Q: What surface does the binder cover on its target, a bacterial DUF739 family protein?

A: A patch of helices and a connecting loop, mixing charged and nonpolar side chains. The structures are computed rather than measured, as is every verdict on whether a change strengthens, weakens or preserves binding.

Q: Here is the target: MCEKIIFDYSKLKGKIIEKFKTQGNFAAANQLSDRSMSLKLNNGIGLSQEEILKWCKLLDIEISDIPVYFFIQKVSKTKLSREDT

And the starting antibody Fv: VH: EVQLQESGPSLVKPSQTLSLTCSVTGDSITDNSWSWIRKFPGNKLEYMGYINYDGNTYYHPSLKSRISITRDTSKNQYYLQLNSVTTEDTATYYCARLLRGYWGQGTSVTVSS VL: DIVLTQSPATLSVTPGDSVSLSCRASQSVSIGLHWYQQKSHESPRLLIKYTDTLQSGIPSRFSGSGSGTDFTLSINSVETEDFGMYFCQQGWNLPYTFGGGTKLEIK

Here is the predicted structure of the unmutated complex.
């Protein structure tokens, strides 16, 4: 079983707060529930390519900065034994 | 409220090093990426490179052997160094924060003997 | 490098006319296309970012559209302060590149 890739969204969360003051405000701007936003930012569900681009537009993120906001990997902390049976 | 200002010499001799400073107020240069762009006679714009929040740099491949972008975070300044200049480096040089729309007023640099 | 071709090179109009400026990329830049205005003796001014997002402080008579390789800046009812140079810039692939510009001038 392959380990799930886990991303460090610390910088992205900081940018969200800078621009929108709360994650809830950013969720509303994306027509997402607070739960959906929390799941995305905590690696519960992934971001689509369209979402990444939309978020760059909303947060004034340059394309060259996408790796540092969206693709910084953590060392995996997730135990494989709990995933899918 | 965010302001960028270029400073440096307006005249540089061929084969010398062009050194420019961008002074930033109203924002921290440790946030996001900060760029250098130049505009040649004839209205051609060239993206030269950036320094990002971590201090990592990108350089236009045509300039890679001659360019250096550095910063001093305590002064909130970042710098352009262009070595071995020729008359073809004559341009107006801008520092910029591209997607926030912040540009300095530009500094005209002439490379001439 | 991605080449951006702007057309026309010069566009002569009377205030009140509506105009469209074209920018075509040599390969897809997705939505990563931005528009700038530059008047004589001024720095570039960001108008539109990411194809169609109006920059804060820019009049609503400016709009952008397109995707991939073909992009348009539209100005509805040109005003006298709109005359000057217009550049597109792709921010999708490094090195970022600029178009050659369109000069908008009074007829």
């Amino acid at each position: 079983m392959c380990e799930k890739i886990i991303f460090d969204y610390s910088k992205l969360k900081g940018k969200i707060i800078e621009k929108f003051k709360t994650q809830g405000n950013f969720a509303a701007a994306n027509q997402l529930s607070d739960r959906s936003m929390s799941l995305k930012l905590n690696n519960g569900i992934g971001l689509s390519q369209e979402e990444i681009l939309k978020w760059c537009k909303l947060l004034d993120i340059e394309i060259s900065d996408i790796p540092v906001y969206f693709f910084i990997q953590k060392v995996s902390k997730t135990k494989l034994s709990r995933e899918d049976t | 409220e965010v302001q960028l200002q270029e400073s440096g010499p307006s005249l540089v001799k061929p084969s010398q090093t062009l050194s420019l400073t961008c002074s930033v107020t109203g924002d921290s240069i440790t946030d996001n990426s900060w760029s250098w762009i130049r505009k040649f006679p004839g209205n051609k714009l060239e993206y030269m490179g950036y320094i990002n929040y971590d201090g990592n740099t990108y350089y236009h491949p045509s300039l890679k052997s001659r360019i250096s972008i550095t910063r001093d975070t305590s002064k909130n300044q970042y710098y352009l160094q262009l070595n071995s200049v020729t008359t073809e480096d004559t341009a107006t040089y801008y520092c910029a924060r591209l997607l926030r729309g912040y540009w300095g007023q530009g500094t005209s640099v002439t490379v001439s003997s | 490098d991605i080449v951006l071709t702007q057309s026309p090179a010069t566009l002569s109009v009377t205030p009140g006319d509506s105009v469209s400026l074209s920018c075509r990329a040599s390969q897809s830049v997705s939505i990563g296309l931005h528009w700038y205005q530059q008047k004589s003796h001024e720095s570039p001014r960001l108008l539109i970012k990411y194809t169609d997002t109006l920059q804060s402080g820019i009049p609503s008579r400016f709009s952008g559209s397109g995707s991939g390789t073909d992009f348009t800046l539209s100005i509805n009812s040109v005003e006298t302060e709109d005359f000057g140079m217009y550049f597109c810039q792709q921010g999708w692939n490094l090195p970022y590149t600029f178009g050659g510009g369109t000069k908008l001038e009074i007829k």

Numbering is sequential along each chain. Binder residues carry VH or VL, and all others are the target's. VH L99 packs against D60 and E62. Which way does predicted affinity move with VH L99→D?

A: Downward, and no reliable pose emerges. A carboxylate beside two acidic residues is probably repelled, so the starting design stays.

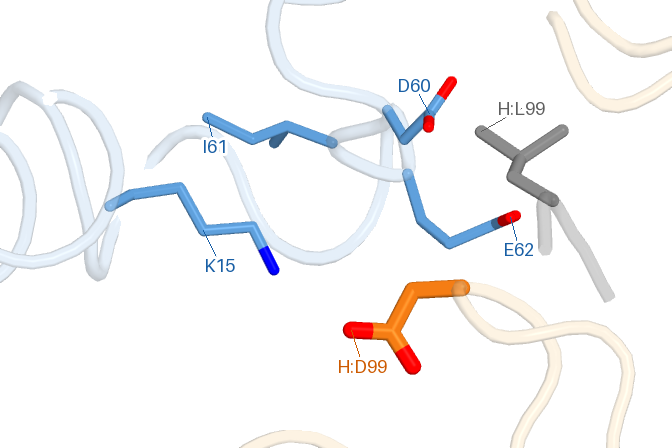
VH L99→D near K15, D60, I61 and E62, with the old side chain gray, the new one orange and target residues blue. Throughout, dashed lines are the polar contacts of just the one model drawn; the text counts only contacts that most of the models share.

Q: VH Y53 rests on K11 and V68, VH L98 grazes E62, and VL I31 grazes L53 and K57. Would VH Y53→H/VH L98→G/VL I31→E bind any differently?

A: Yes, far more weakly by prediction, with no dependable pose. Glycine may loosen CDR-H3, but the three effects cannot be separated.

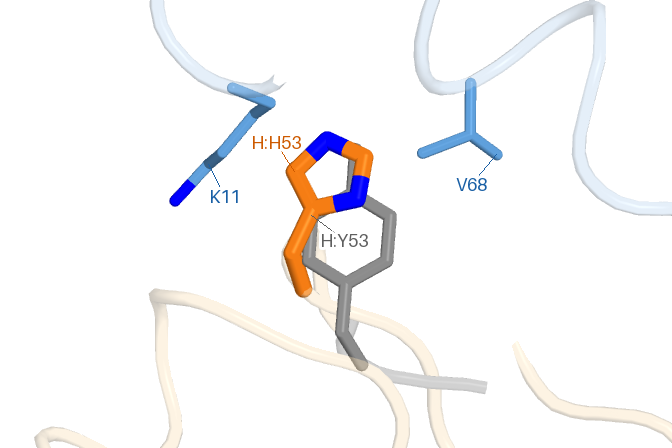
VH Y53→H beside K11 and V68.

Q: VH N32 hydrogen-bonds to K15 and Y69, while VH Y50 packs on S64. With VH N32→D/VH Y50→L/VH Y53→A, is the modelled complex more or less stable?

A: More stable, making this the best design so far. VH D32 forms a salt bridge with K15 and keeps the bond to Y69, also packing against it, despite sitting near acidic D65. VH L50 and VH A53 only brush S64 and K11. The charge pair plausibly helps, though no change is tested alone.

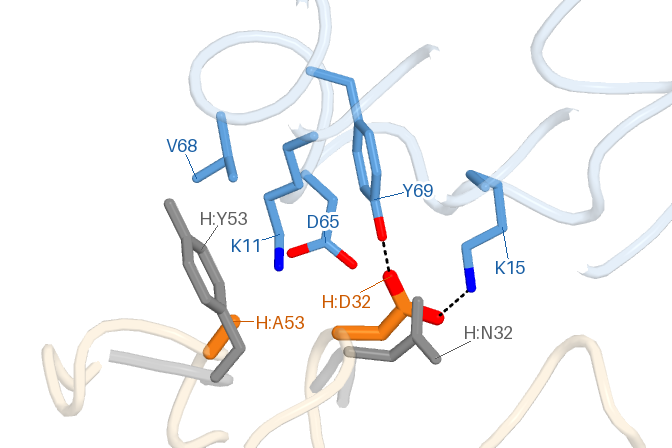
VH N32→D and VH Y53→A among K11, K15, D65, V68 and Y69.

Q: VL Y96, in CDR-L3, hydrogen-bonds to the side chain and backbone of S64. Where does VL Y96→S stand against the best design so far?

A: Far behind in predicted binding, and its placement is uncertain. Serine keeps a hydroxyl but probably cannot reach as far.

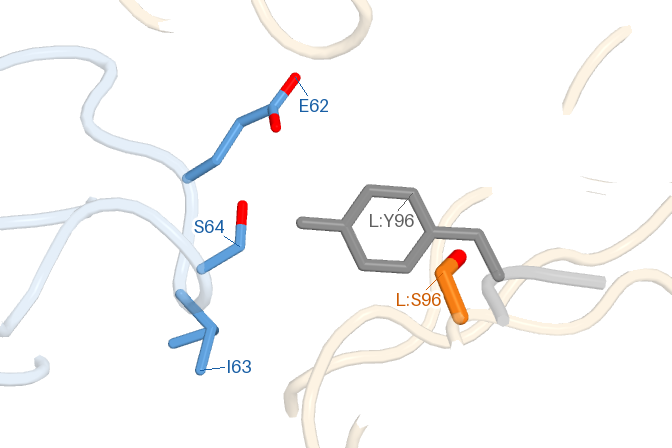
VL Y96→S near E62, I63 and S64.

Q: VH S33, in CDR-H1, hydrogen-bonds to D65 through both side chain and backbone. Does VH S33→P leave predicted binding unchanged?

A: No, it falls sharply, without a convincing pose. Proline has neither a hydroxyl nor a backbone NH to offer D65, and may also distort the loop.

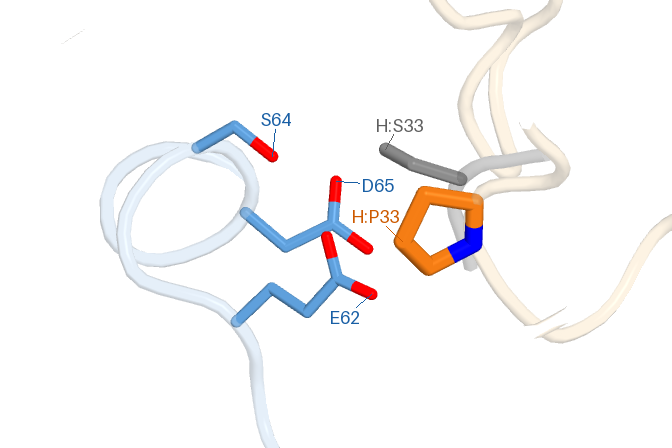
VH S33→P near E62, S64 and D65.

Q: VL I31, in CDR-L1, now just brushes L53. Which way does VL I31→V move the expected affinity?

A: Downward, with no settled pose. Such a faint contact does little to explain the loss.

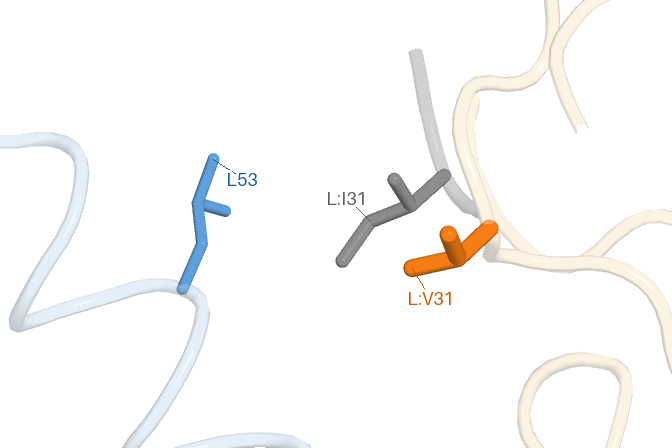
VL I31→V beside L53.

Q: VH W34 has no lasting contact with the target. Would VH W34→R make any difference to binding?

A: Yes, predicted binding is stronger, and this becomes the best design so far. The arginine makes no lasting contact either, but VH D54 now packs on V68, while VH D32 stops packing on Y69. The effect may be indirect, through loop positioning; the contacts do not settle it.

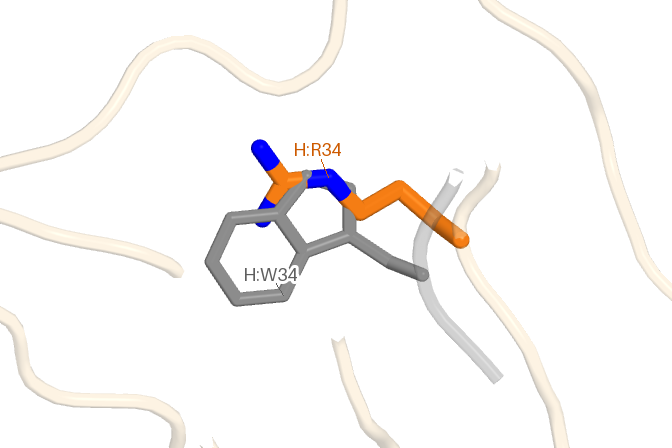
VH W34→R, with no target residue close enough to draw.

Q: VH L98 packs on E62 and bonds to it through its backbone, VL T53 grazes K57, and VL Y96 now bonds to E62 as well as S64. Is the complex more or less stable with VH L98→H/VL T53→E/VL Y96→H?

A: Much less stable, as modelled. VH H98 bonds to E62, and VL E53 pairs with K57 but lies near acidic D60. VL H96 only skims E62, and VH D32 loses K15 and Y69. The lost bonds may outweigh the new ones, though no single change can be blamed.

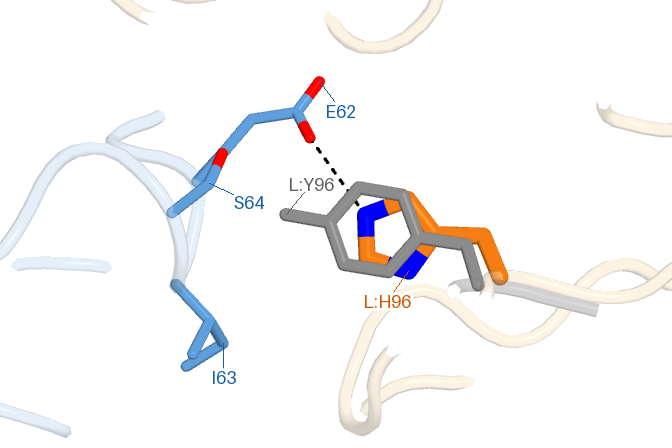
VL Y96→H near E62, I63 and S64.

Q: Where does VH L98→I, at that same contact with E62, stand against the best design so far?

A: About level in predicted binding, so leucine stays. Isoleucine still packs on E62, without the backbone bond, while VH N52 and VH A53 gain bonds to S64 and D65. A similar nonpolar side chain seems to serve equally well.

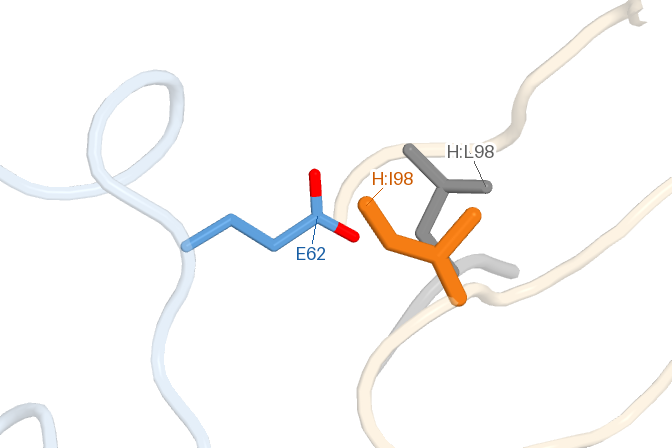
VH L98→I beside E62.

Q: VL Y50, in CDR-L2, packs on C56 and K57 and hydrogen-bonds to the backbone of I61. Does VL Y50→H leave binding unchanged?

A: No, it is predicted to drop. Histidine keeps only the packing on K57, and VL W92 loses I63. The smaller ring probably cannot span from the helix to the loop backbone.

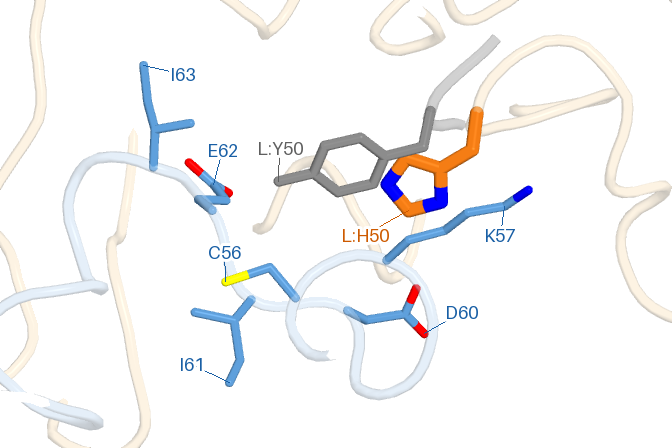
VL Y50→H among C56, K57, D60, I61, E62 and I63.

Q: VH L50 grazes S64, VH L99 lies on D60 and E62, and VL Y50 meets C56, K57 and I61. Which way does computed affinity go with VH L50→I/VH L99→T/VL Y50→E?

A: Steeply downward, with no trustworthy pose. Losing the tyrosine is a likely contributor, given the histidine result, but the other changes may matter too.

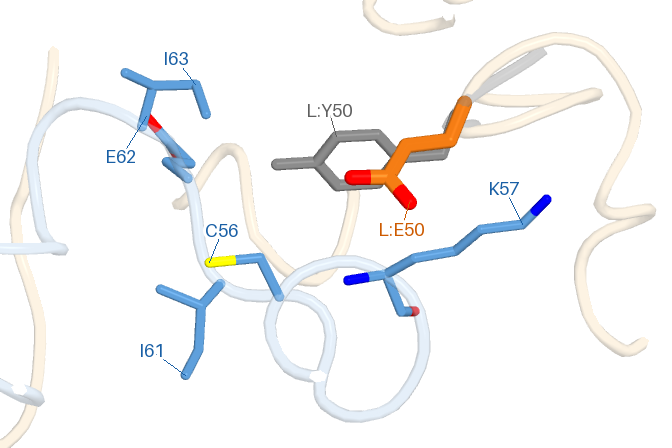
VL Y50→E, laid onto the earlier design's pose, near C56, K57, I61, E62 and I63.

Q: VH R100, in CDR-H3, forms a salt bridge with E18 while lying near K15. VH L99 and VL Y96 both touch E62. Would VH L99→M/VH R100→K/VL Y96→N bind any differently?

A: Yes, more weakly in the prediction. Methionine preserves the packing on D60 and E62. Lysine loses E18 yet stays near positive K15, and asparagine gives up the bonds to S64 and E62. Either shorter polar side chain could account for the drop.

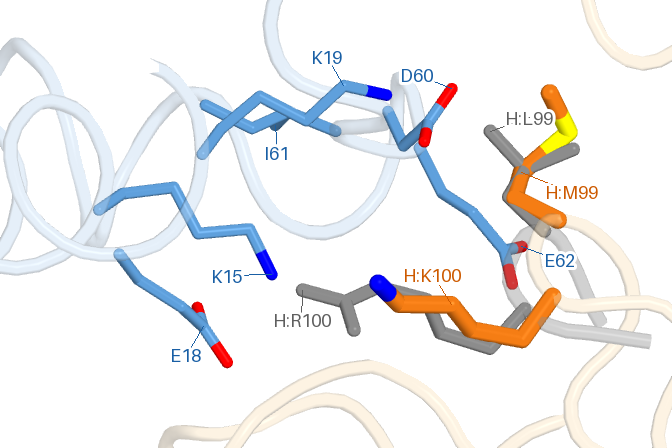
VH L99→M and VH R100→K near K15, E18, K19, D60, I61 and E62.

Q: VH D32 pairs with K15 and bonds to Y69. Would VH D32→R make the complex more or less stable?

A: Far less stable, by computation. Arginine lies against K15, putting like charges together, and the bond to Y69 disappears. This suggests that pairing with K15 matters more here than avoiding D65.

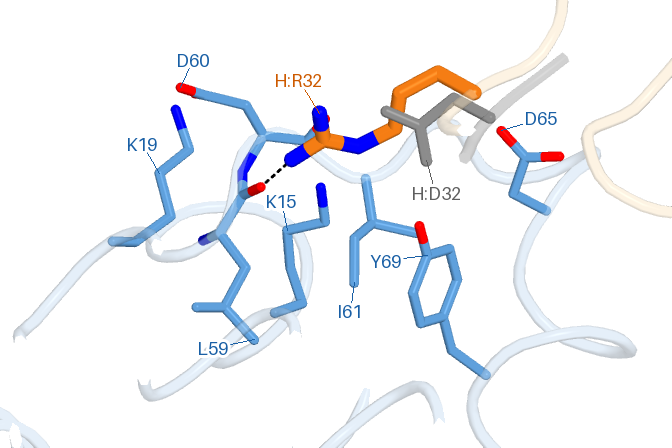
VH D32→R among K15, K19, L59, D60, I61, D65 and Y69.

Q: Where does VL Y96→T, replacing the tyrosine bonded to E62 and S64, stand against the best design so far?

A: Far behind in expected binding. Threonine holds no steady contact, and VL Y50 also loses C56 and I61. As with serine, a hydroxyl on a short side chain seems insufficient.

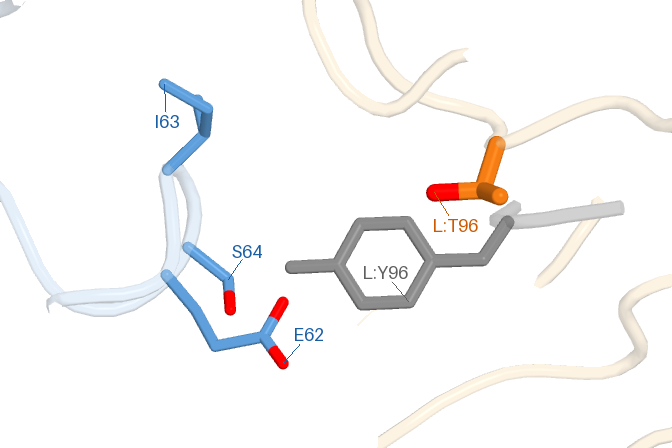
VL Y96→T near E62, I63 and S64.

Q: VL D52, in CDR-L2, forms a salt bridge with K57. Does VL D52→A leave binding unchanged?

A: No, predicted binding falls heavily and the pose becomes doubtful. Alanine cannot pair with lysine, so that bridge probably anchors this edge of the interface.

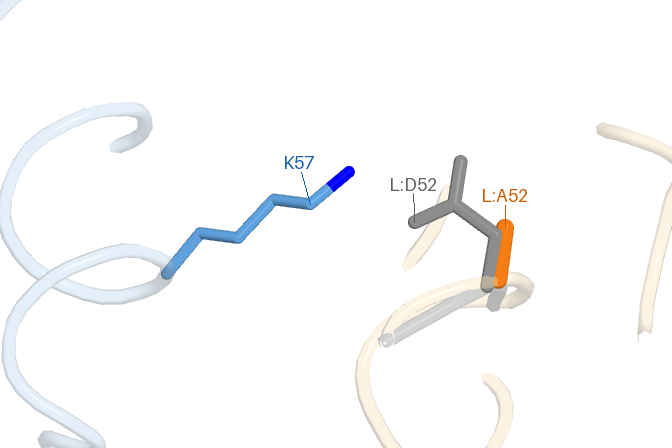
VL D52→A, laid onto the earlier design's pose, beside K57.

Q: VH D54, in CDR-H2, packs on V68. Which way does predicted affinity move with VH D54→G?

A: Upward, and the change is kept. Glycine scarcely meets V68, but VH L50 packs on S64, VH N52 bonds to the S64 backbone, and the VH A53 backbone bonds to D65. Removing a charge beside nonpolar V68 may let the loop settle. Those same contacts appear in variants that do not improve, however, so they are not the whole explanation.

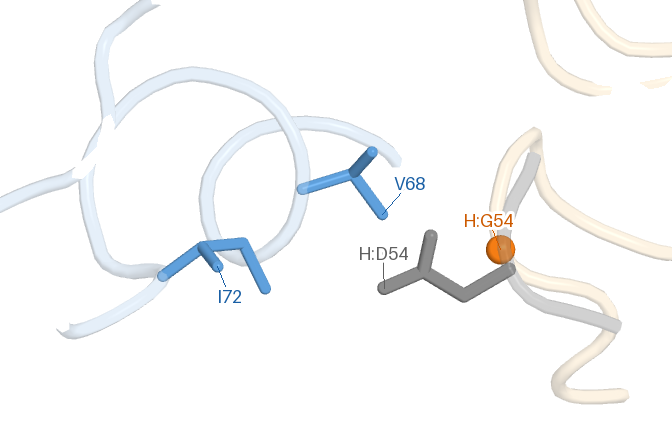
VH D54→G near V68 and I72.

Q: Which design is best overall?

A: This one, carrying VH N32→D/VH W34→R/VH Y50→L/VH Y53→A/VH D54→G. It is predicted to bind far better than the start, with a confidently modelled interface.

Its sequence is: VH: EVQLQESGPSLVKPSQTLSLTCSVTGDSITDDSRSWIRKFPGNKLEYMGLINAGGNTYYHPSLKSRISITRDTSKNQYYLQLNSVTTEDTATYYCARLLRGYWGQGTSVTVSS VL: DIVLTQSPATLSVTPGDSVSLSCRASQSVSIGLHWYQQKSHESPRLLIKYTDTLQSGIPSRFSGSGSGTDFTLSINSVETEDFGMYFCQQGWNLPYTFGGGTKLEIK

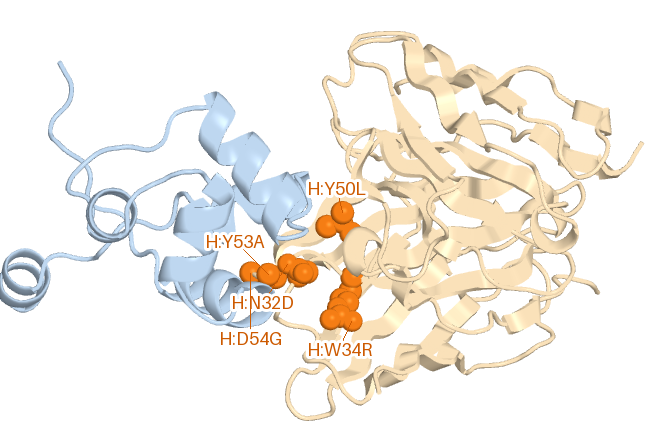
The whole final complex, with the target pale blue, the binder pale orange and side chains that differ from the start as orange spheres.

Q: What does this target want from a binder?

A: The predictions favor acids facing its lysines, with VH D32 at K15 and VL D52 at K57. They favor tyrosines with the reach to make hydrogen bonds: VL Y96 to E62 and S64, and VL Y50 to the I61 backbone while packing on C56 and K57. D65 suits a small hydrogen-bond donor such as VH S33, and D60 and E62 suit nonpolar packing from VH L99.

Glycine at VH 54 and arginine at VH 34 are favored for less clear reasons, as is isoleucine over valine at VL 31. VH 98 accepts leucine or isoleucine. The contacts of VL W92 with L53 and I63, and of VL K49 with D60, are present in both the starting and final models but are never tested directly.

The predictions argue against an acid at VH 99, a positive charge at VH 32, proline at VH 33, removing the acid at VL 52, and shortening either VL tyrosine.